Designing a minibinder against a bacterial Rieske domain

This site on a bacterial Rieske domain-containing protein poses a mixed chemical problem. Its strands and loops present charged side chains, glycines with exposed backbone, and the rings of proline, tryptophan and histidine. A binder has to cover the nonpolar parts while repaying the polar ones for the water they lose.

Target sequence: MPNAAFMFVKLASQSELPAEGEAKEFALGDKVICVANVNGVISAIDNVCLHRGGPLGQGTIEGDKLVCPWHGWQWDPKTGQAAHNPAAKLAIYPLKIENGEVMIEV

Starting design, a 93-residue minibinder: QLTPGEEARAAAAAIAEVRRAYRLDELGLPLRFTLFPPFPGKRNARLRIELPEPDDDHPSLHLPARLDDAGRFTVDMERSRGLVAAWIAMLRQ

A model of the two together, with the target as the first chain:
Amino acid sequence: MPNAAFMFVKLASQSELPAEGEAKEFALGDKVICVANVNGVISAIDNVCLHRGGPLGQGTIEGDKLVCPWHGWQWDPKTGQAAHNPAAKLAIYPLKIENGEVMIEV
Amino acid sequence: QLTPGEEARAAAAAIAEVRRAYRLDELGLPLRFTLFPPFPGKRNARLRIELPEPDDDHPSLHLPARLDDAGRFTVDMERSRGLVAAWIAMLRQ
Repeated sequence: MPNAAFMFVKLASQSELPAEGEAKEFALGDKVICVANVNGVISAIDNVCLHRGGPLGQGTIEGDKLVCPWHGWQWDPKTGQAAHNPAAKLAIYPLKIENGEVMIEV
Repeated sequence: QLTPGEEARAAAAAIAEVRRAYRLDELGLPLRFTLFPPFPGKRNARLRIELPEPDDDHPSLHLPARLDDAGRFTVDMERSRGLVAAWIAMLRQ
């Protein structure tokens, strides 16, 4: 059946986006999405750090990397890759802003 | 913009505020605090709190902090409260 398409859904209003250098958590059904703002570029990734489950949206931005609050693992929010182990990769979600709403493809 | 001396004093002040706000001294643990200042031109900083030999079960805690226009490092204590509480619970296991 060729109807397993991914769709863009509303995550938040644009006014709720993190400021430059910040990350936030957003609930979407039973998922939590981490949204990061690095140098004005907004990225959406899984919120659960693959190391030990740290909440990435409560973390910090250092340089161009998202830092997990638990053990300090660094993630590239654009690619989902861990800086020290590129084979460790979080799901990333395409994102667009449409009519003042932040939409992500899940 | 901050000199090294000013940065060290601002870091110490932020650490003192976090220790008071979360009553961390009452834990009776030999916690170490390190403030990582923002990269040049940025305001986002990071405060690390940890035991001397952290491990997966007693992890370091990394809190967001920001450099404000007055040259102070601030932590949003309310936003970070849940993260700190969860971390304290992990240390007590």

All structures and binding outcomes here are computed, and none is measured. Edits always refer to the binder, and each variant is made from, and compared with, the best design so far.

Q: Binder L83, in helix 2, rests against target P55, Q58, P69 and W70. What does L83F do?

A: The variant is predicted to bind far more weakly, and its position on the target becomes uncertain. The space that holds a leucine may not accommodate a rigid aromatic ring. L83 stays.

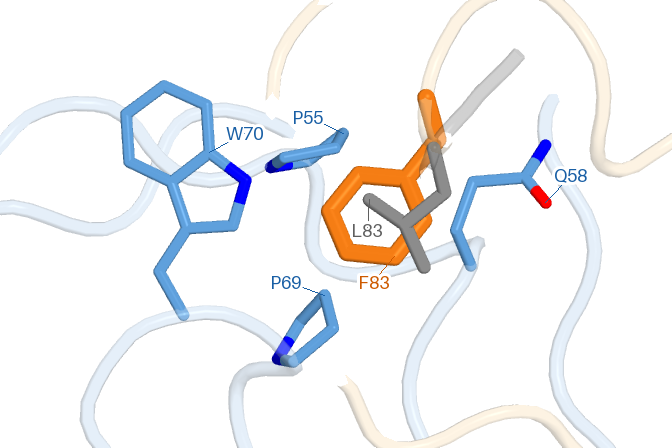
L83F beside target P55, Q58, P69 and W70, with the old side chain gray, the new one orange and target residues blue. Each close-up shows one of several predicted models, with close polar atoms joined by dashes; the text counts only contacts that most of the models share.

Q: Binder P54 lies in a loop with no steady target contact. In strand 3, P64 leans on target T60 and R66 forms a salt bridge with target E22. What follows from P54D, P64S and R66K together?

A: This is a better predicted binder and becomes the best design so far. D54 has no steady contact, S64 grazes target G59 and T60, and K66 keeps the salt bridge. Binder S60 gains a hydrogen bond to the backbone of target W70, while N44 and D56 lose their packing against target G21 and R52, respectively. Removing prolines may let the backbone settle differently, but no single edit can be credited.

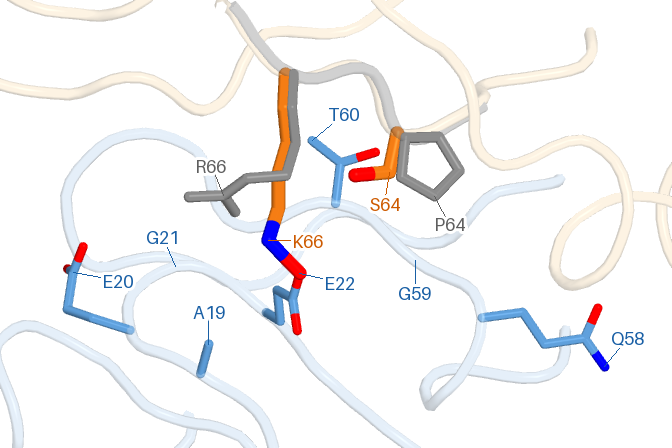
R66K and P64S near target E22, G59 and T60.

Q: Binder S64 only brushes target G59 and T60. What if S64P restores the proline?

A: Predicted binding is essentially unchanged, so S64 stays. Proline again leans on target T60. Binder H62 gains contact with target H71, while binder P59 loses contact with target W70. This suggests that the earlier gain owes more to P54D, R66K or both.

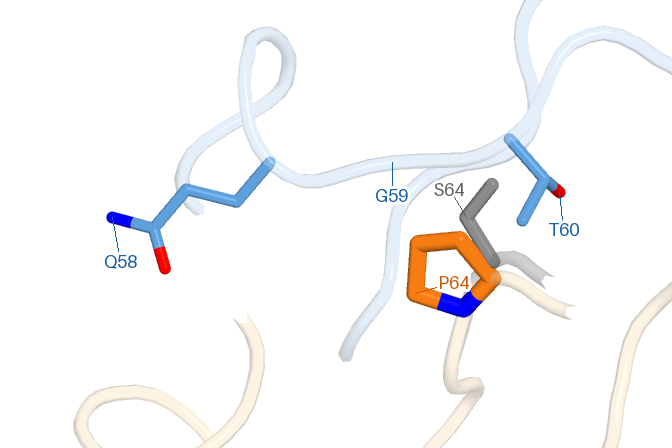
S64P beside target Q58, G59 and T60.

Q: Binder L83 now sits against target Q58 and P69. How does L83F fare in this setting?

A: It is again a far poorer predicted binder, with no reliable bound arrangement. The same result in both backgrounds points to a local problem of size or shape.

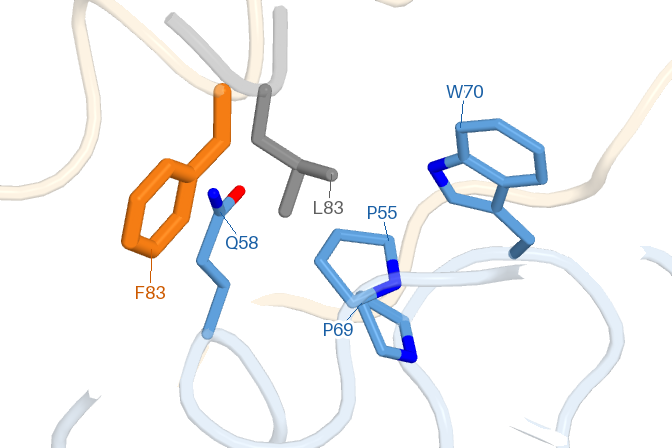
L83F among target P55, Q58, P69 and W70.

Q: Binder loop residue S60 hydrogen-bonds to the backbone of target W70 through both its own backbone and its hydroxyl. What does S60G change?

A: The variant is predicted to bind about as tightly, and S60 is retained. Glycine keeps the bond between backbones, so the hydroxyl appears to add little.

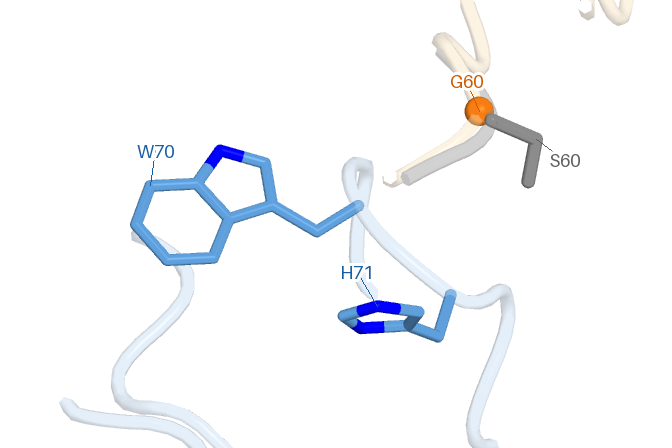
S60G next to target W70 and H71.

Q: Binder loop residue K42 forms a salt bridge with target E20 and a hydrogen bond with target N39. A45, in strand 2, grazes target T60, and L83 meets target Q58 and P69. What comes of K42I, A45V and L83H?

A: Predicted binding is far weaker, and the contacts cannot be assigned with confidence. Losing a charge, enlarging a strand residue or placing a polar ring in leucine's space could each contribute.

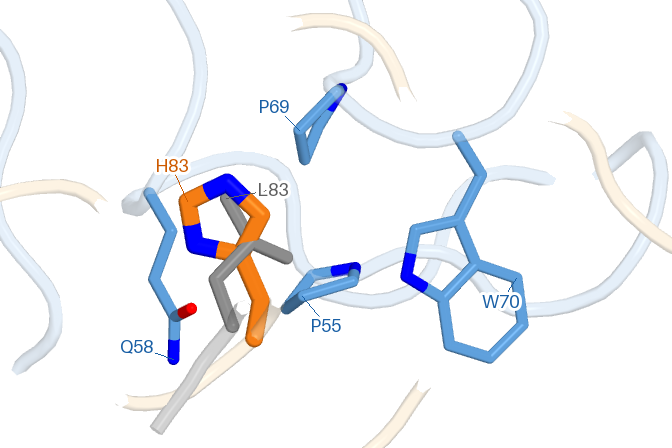
L83H with target P55, Q58, P69 and W70.

Q: Binder R79, in helix 2, hydrogen-bonds to the backbone of target A23 and G57. What is the effect of R79E?

A: The variant is predicted to bind more weakly. E79 finds no steady partner, and binder P59 loses contact with target W70. Arginine can donate hydrogen bonds to backbone carbonyls, which the shorter, negative glutamate cannot, and this probably explains the loss.

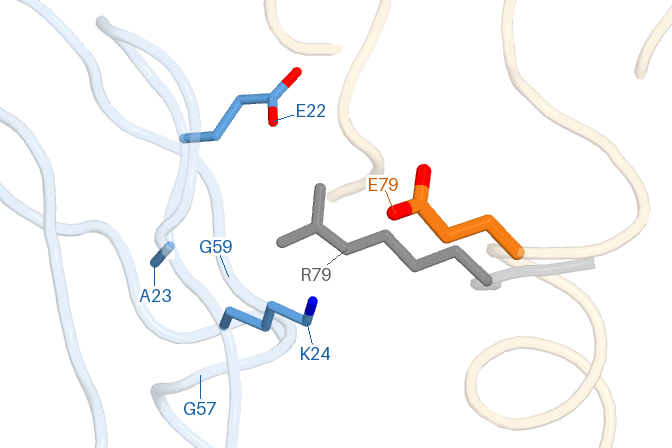
R79E near target E22, A23 and G57.

Q: Binder A14, in helix 1, has no steady target contact, K42 pairs with target E20 and N39, and S64 brushes target G59 and T60. How do A14L, K42R and S64P fare together?

A: They make a much poorer predicted binder, with no dependable placement on the target. Since S64P alone is neutral, suspicion falls on A14L, K42R or the combination. A larger residue at position 14 might disturb the binder's own fold.

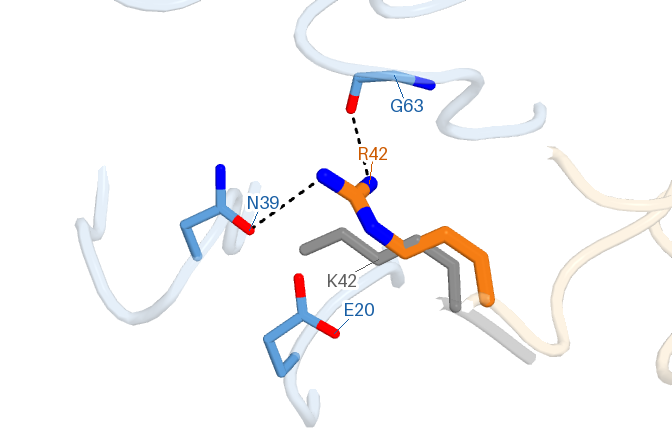
K42R beside target E20, N39 and G63.

Q: What happens when K42H alone replaces the lysine that reaches target E20 and N39?

A: Predicted binding stays level, and K42 is kept. H42 makes no steady target contact, so the lysine's interactions seem dispensable, perhaps because water competes well for them.

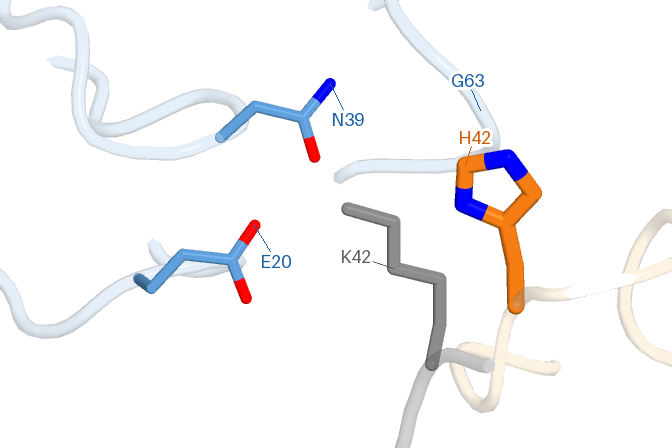
K42H beside target E20, N39 and G63.

Q: Binder N44, in strand 2, hydrogen-bonds to the backbone of target I61. What does N44S do?

A: The result is a poorer predicted binder. S44 instead touches target G21 and bonds to its backbone. Serine is probably too short to reach target I61, and the substitute contact does not seem to compensate.

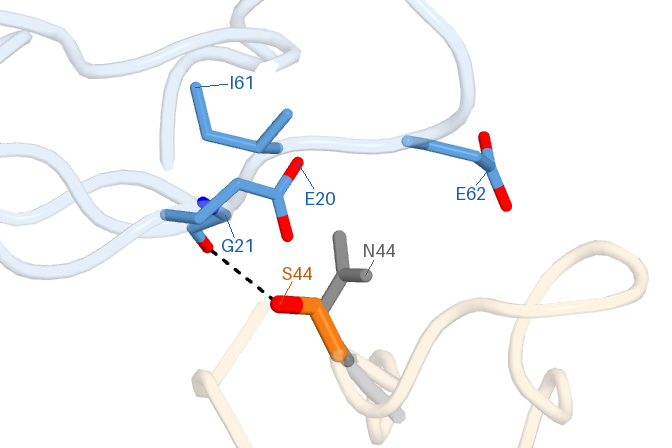
N44S with target G21 and I61.

Q: Binder H62, in strand 3, lies against target P69 and G72 and shares a backbone hydrogen bond with that proline. How does H62M compare?

A: It is predicted to bind much more weakly, and no trustworthy complex emerges. Methionine has the same backbone groups, so the loss probably reflects the side chain: a flat, polar ring may seat this strand as a flexible chain cannot.

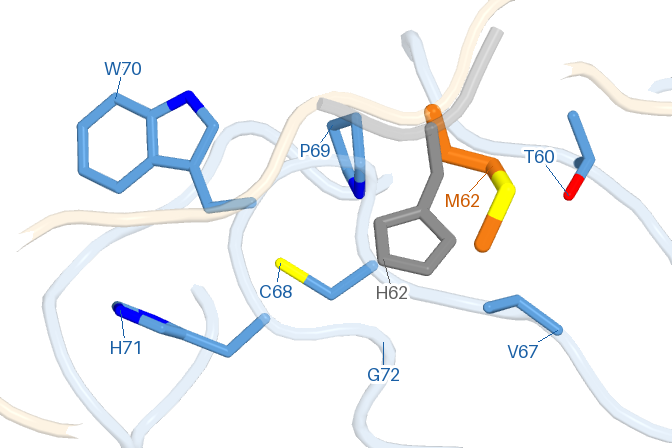
H62M near target P69, H71 and G72.

Q: Binder loop residue F39 covers target E62 and G63, K42 pairs with target E20 and N39, and L63, in strand 3, grazes target T60. What follows from F39N, K42L and L63R?

A: Predicted binding weakens greatly, leaving the bound geometry unresolved. Because K42H sheds the lysine's contacts harmlessly, the lost aromatic ring or the new charge at position 63 seems a likelier cause, though neither is isolated.

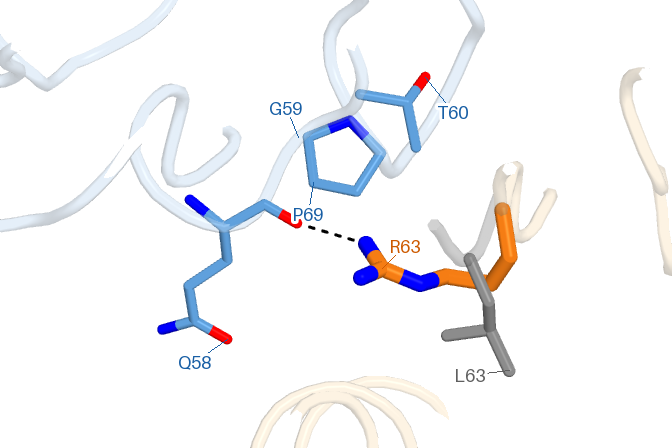
L63R near target Q58, G59, T60 and P69.

Q: Binder L61, in strand 3, makes only light contact with target P69 and W70. What does L61Y do?

A: This variant is a far poorer predicted binder and cannot be placed reliably. Light contact need not mean spare room, and tyrosine may crowd either the target loop or the binder's own side chains.

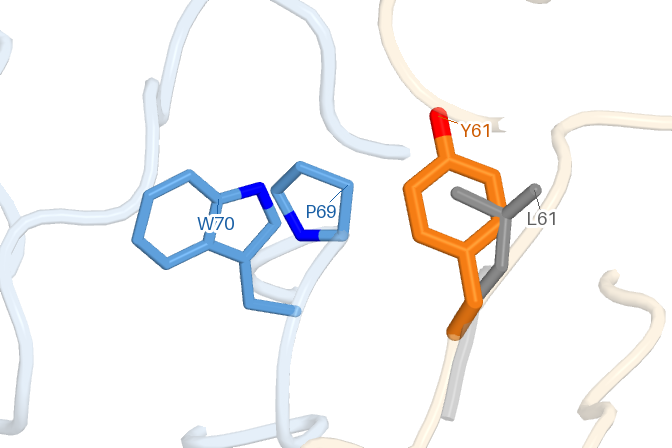
L61Y beside target P69 and W70.

Q: Binder N44 bonds to the backbone of target I61, H62 lies against target P69 and G72, and L83 meets target Q58 and P69. What comes of N44R, H62Q and L83Q?

A: The variant is predicted to bind far more weakly, with no well-defined complex. Each of these positions also suffers from a different single edit, so any or all could contribute.

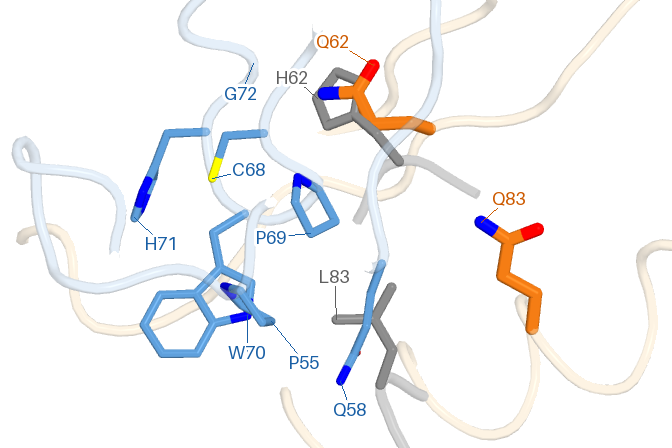
H62Q and L83Q around target Q58, P69, W70 and G72.

Q: Binder M90, in helix 2, rests on target W70. What is the effect of M90R?

A: The variant is predicted to bind more tightly and becomes the best design so far. R90 still rests on the tryptophan, while binder H62 gains contact with target H71 and a hydrogen bond to the backbone of target G72. Arginine may add a cation–π attraction to the indole ring, and the closer fit of H62 may also help.

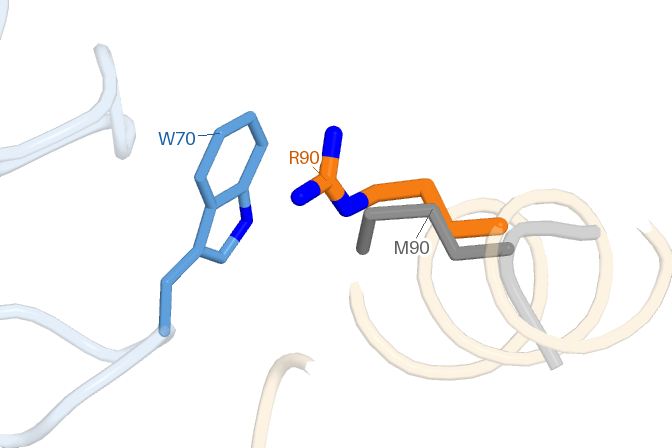
M90R against target W70.

Q: Binder N44 still bonds to the backbone of target I61. What happens when N44Q lengthens its side chain by one carbon?

A: Predicted binding is far weaker. Q44 touches target G21 but loses the bond to target I61, although binder S64 gains a backbone hydrogen bond to target T60. Together with N44S, this suggests that the position needs asparagine's particular reach.

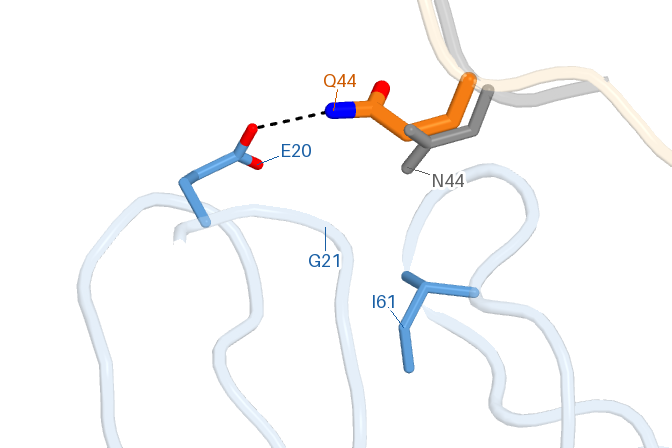
N44Q with target E20, G21 and I61.

Q: Binder L29 sits in a loop with no steady target contact. What does L29A do?

A: It gives a better predicted binder and is carried forward. A29 has no steady contact either, but binder S64 gains a hydrogen bond to target T60. The effect is presumably indirect, and the contacts do not show how it arises.

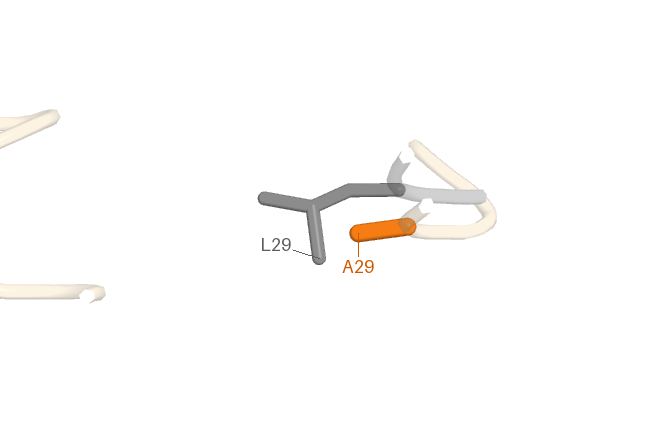
L29A, with no target residue close enough to draw.

Q: Binder A45, in strand 2, just brushes target T60. How does A45G fare?

A: The variant is predicted to bind more weakly. G45 has no steady contact, and hydrogen bonds disappear between binder D56 and target H71 and between binder S64 and target T60. Glycine's flexibility may loosen the sheet that positions these contacts, so the loss may reach beyond the missing methyl group.

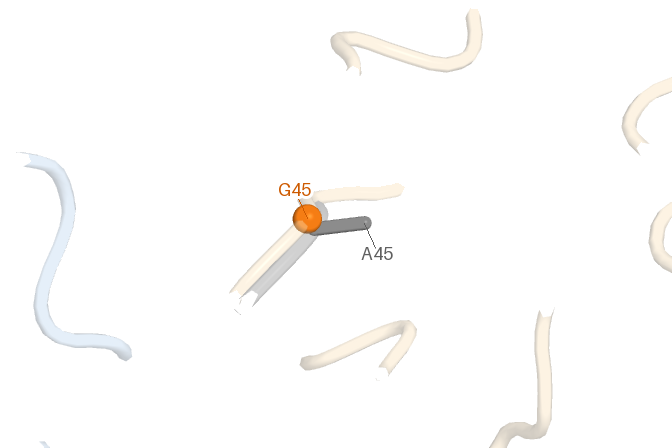
A45G, with no target residue close enough to draw.

The best design overall carries L29A, P54D, P64S, R66K and M90R. It is predicted to bind far more tightly than the starting design, with a confidently modelled interface.

Final sequence: QLTPGEEARAAAAAIAEVRRAYRLDELGAPLRFTLFPPFPGKRNARLRIELPEDDDDHPSLHLSAKLDDAGRFTVDMERSRGLVAAWIARLRQ

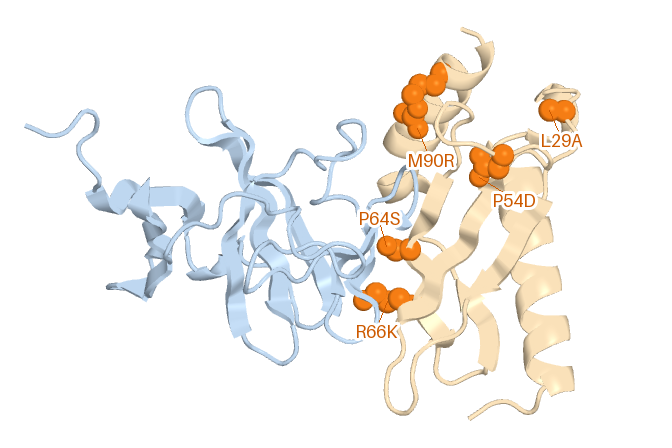
The final complex, with the target pale blue, the binder pale orange and side chains that differ from the start as orange spheres.

The predictions favor a binder that fits closely around the target's P69–G72 segment. That means histidine at binder position 62, leucine at 83 against target Q58 and P69, and arginine in preference to methionine at 90 on target W70. They also favor side chains that reach exposed target backbone: asparagine at 44 for target G21 and I61, and arginine at 79 for target A23.

Around these, binder R46, D57 and K66 form modelled salt bridges with target E62, R52 and E22, respectively, and F39 covers target E62 and G63, although none is tested alone. Binder positions 42, 60 and 64 tolerate histidine, glycine and proline, respectively, and alanine is preferred to leucine at 29. The predictions disfavor phenylalanine at 83, tyrosine at 61, methionine at 62, a shorter or longer side chain at 44, a negative charge at 79 and glycine at 45.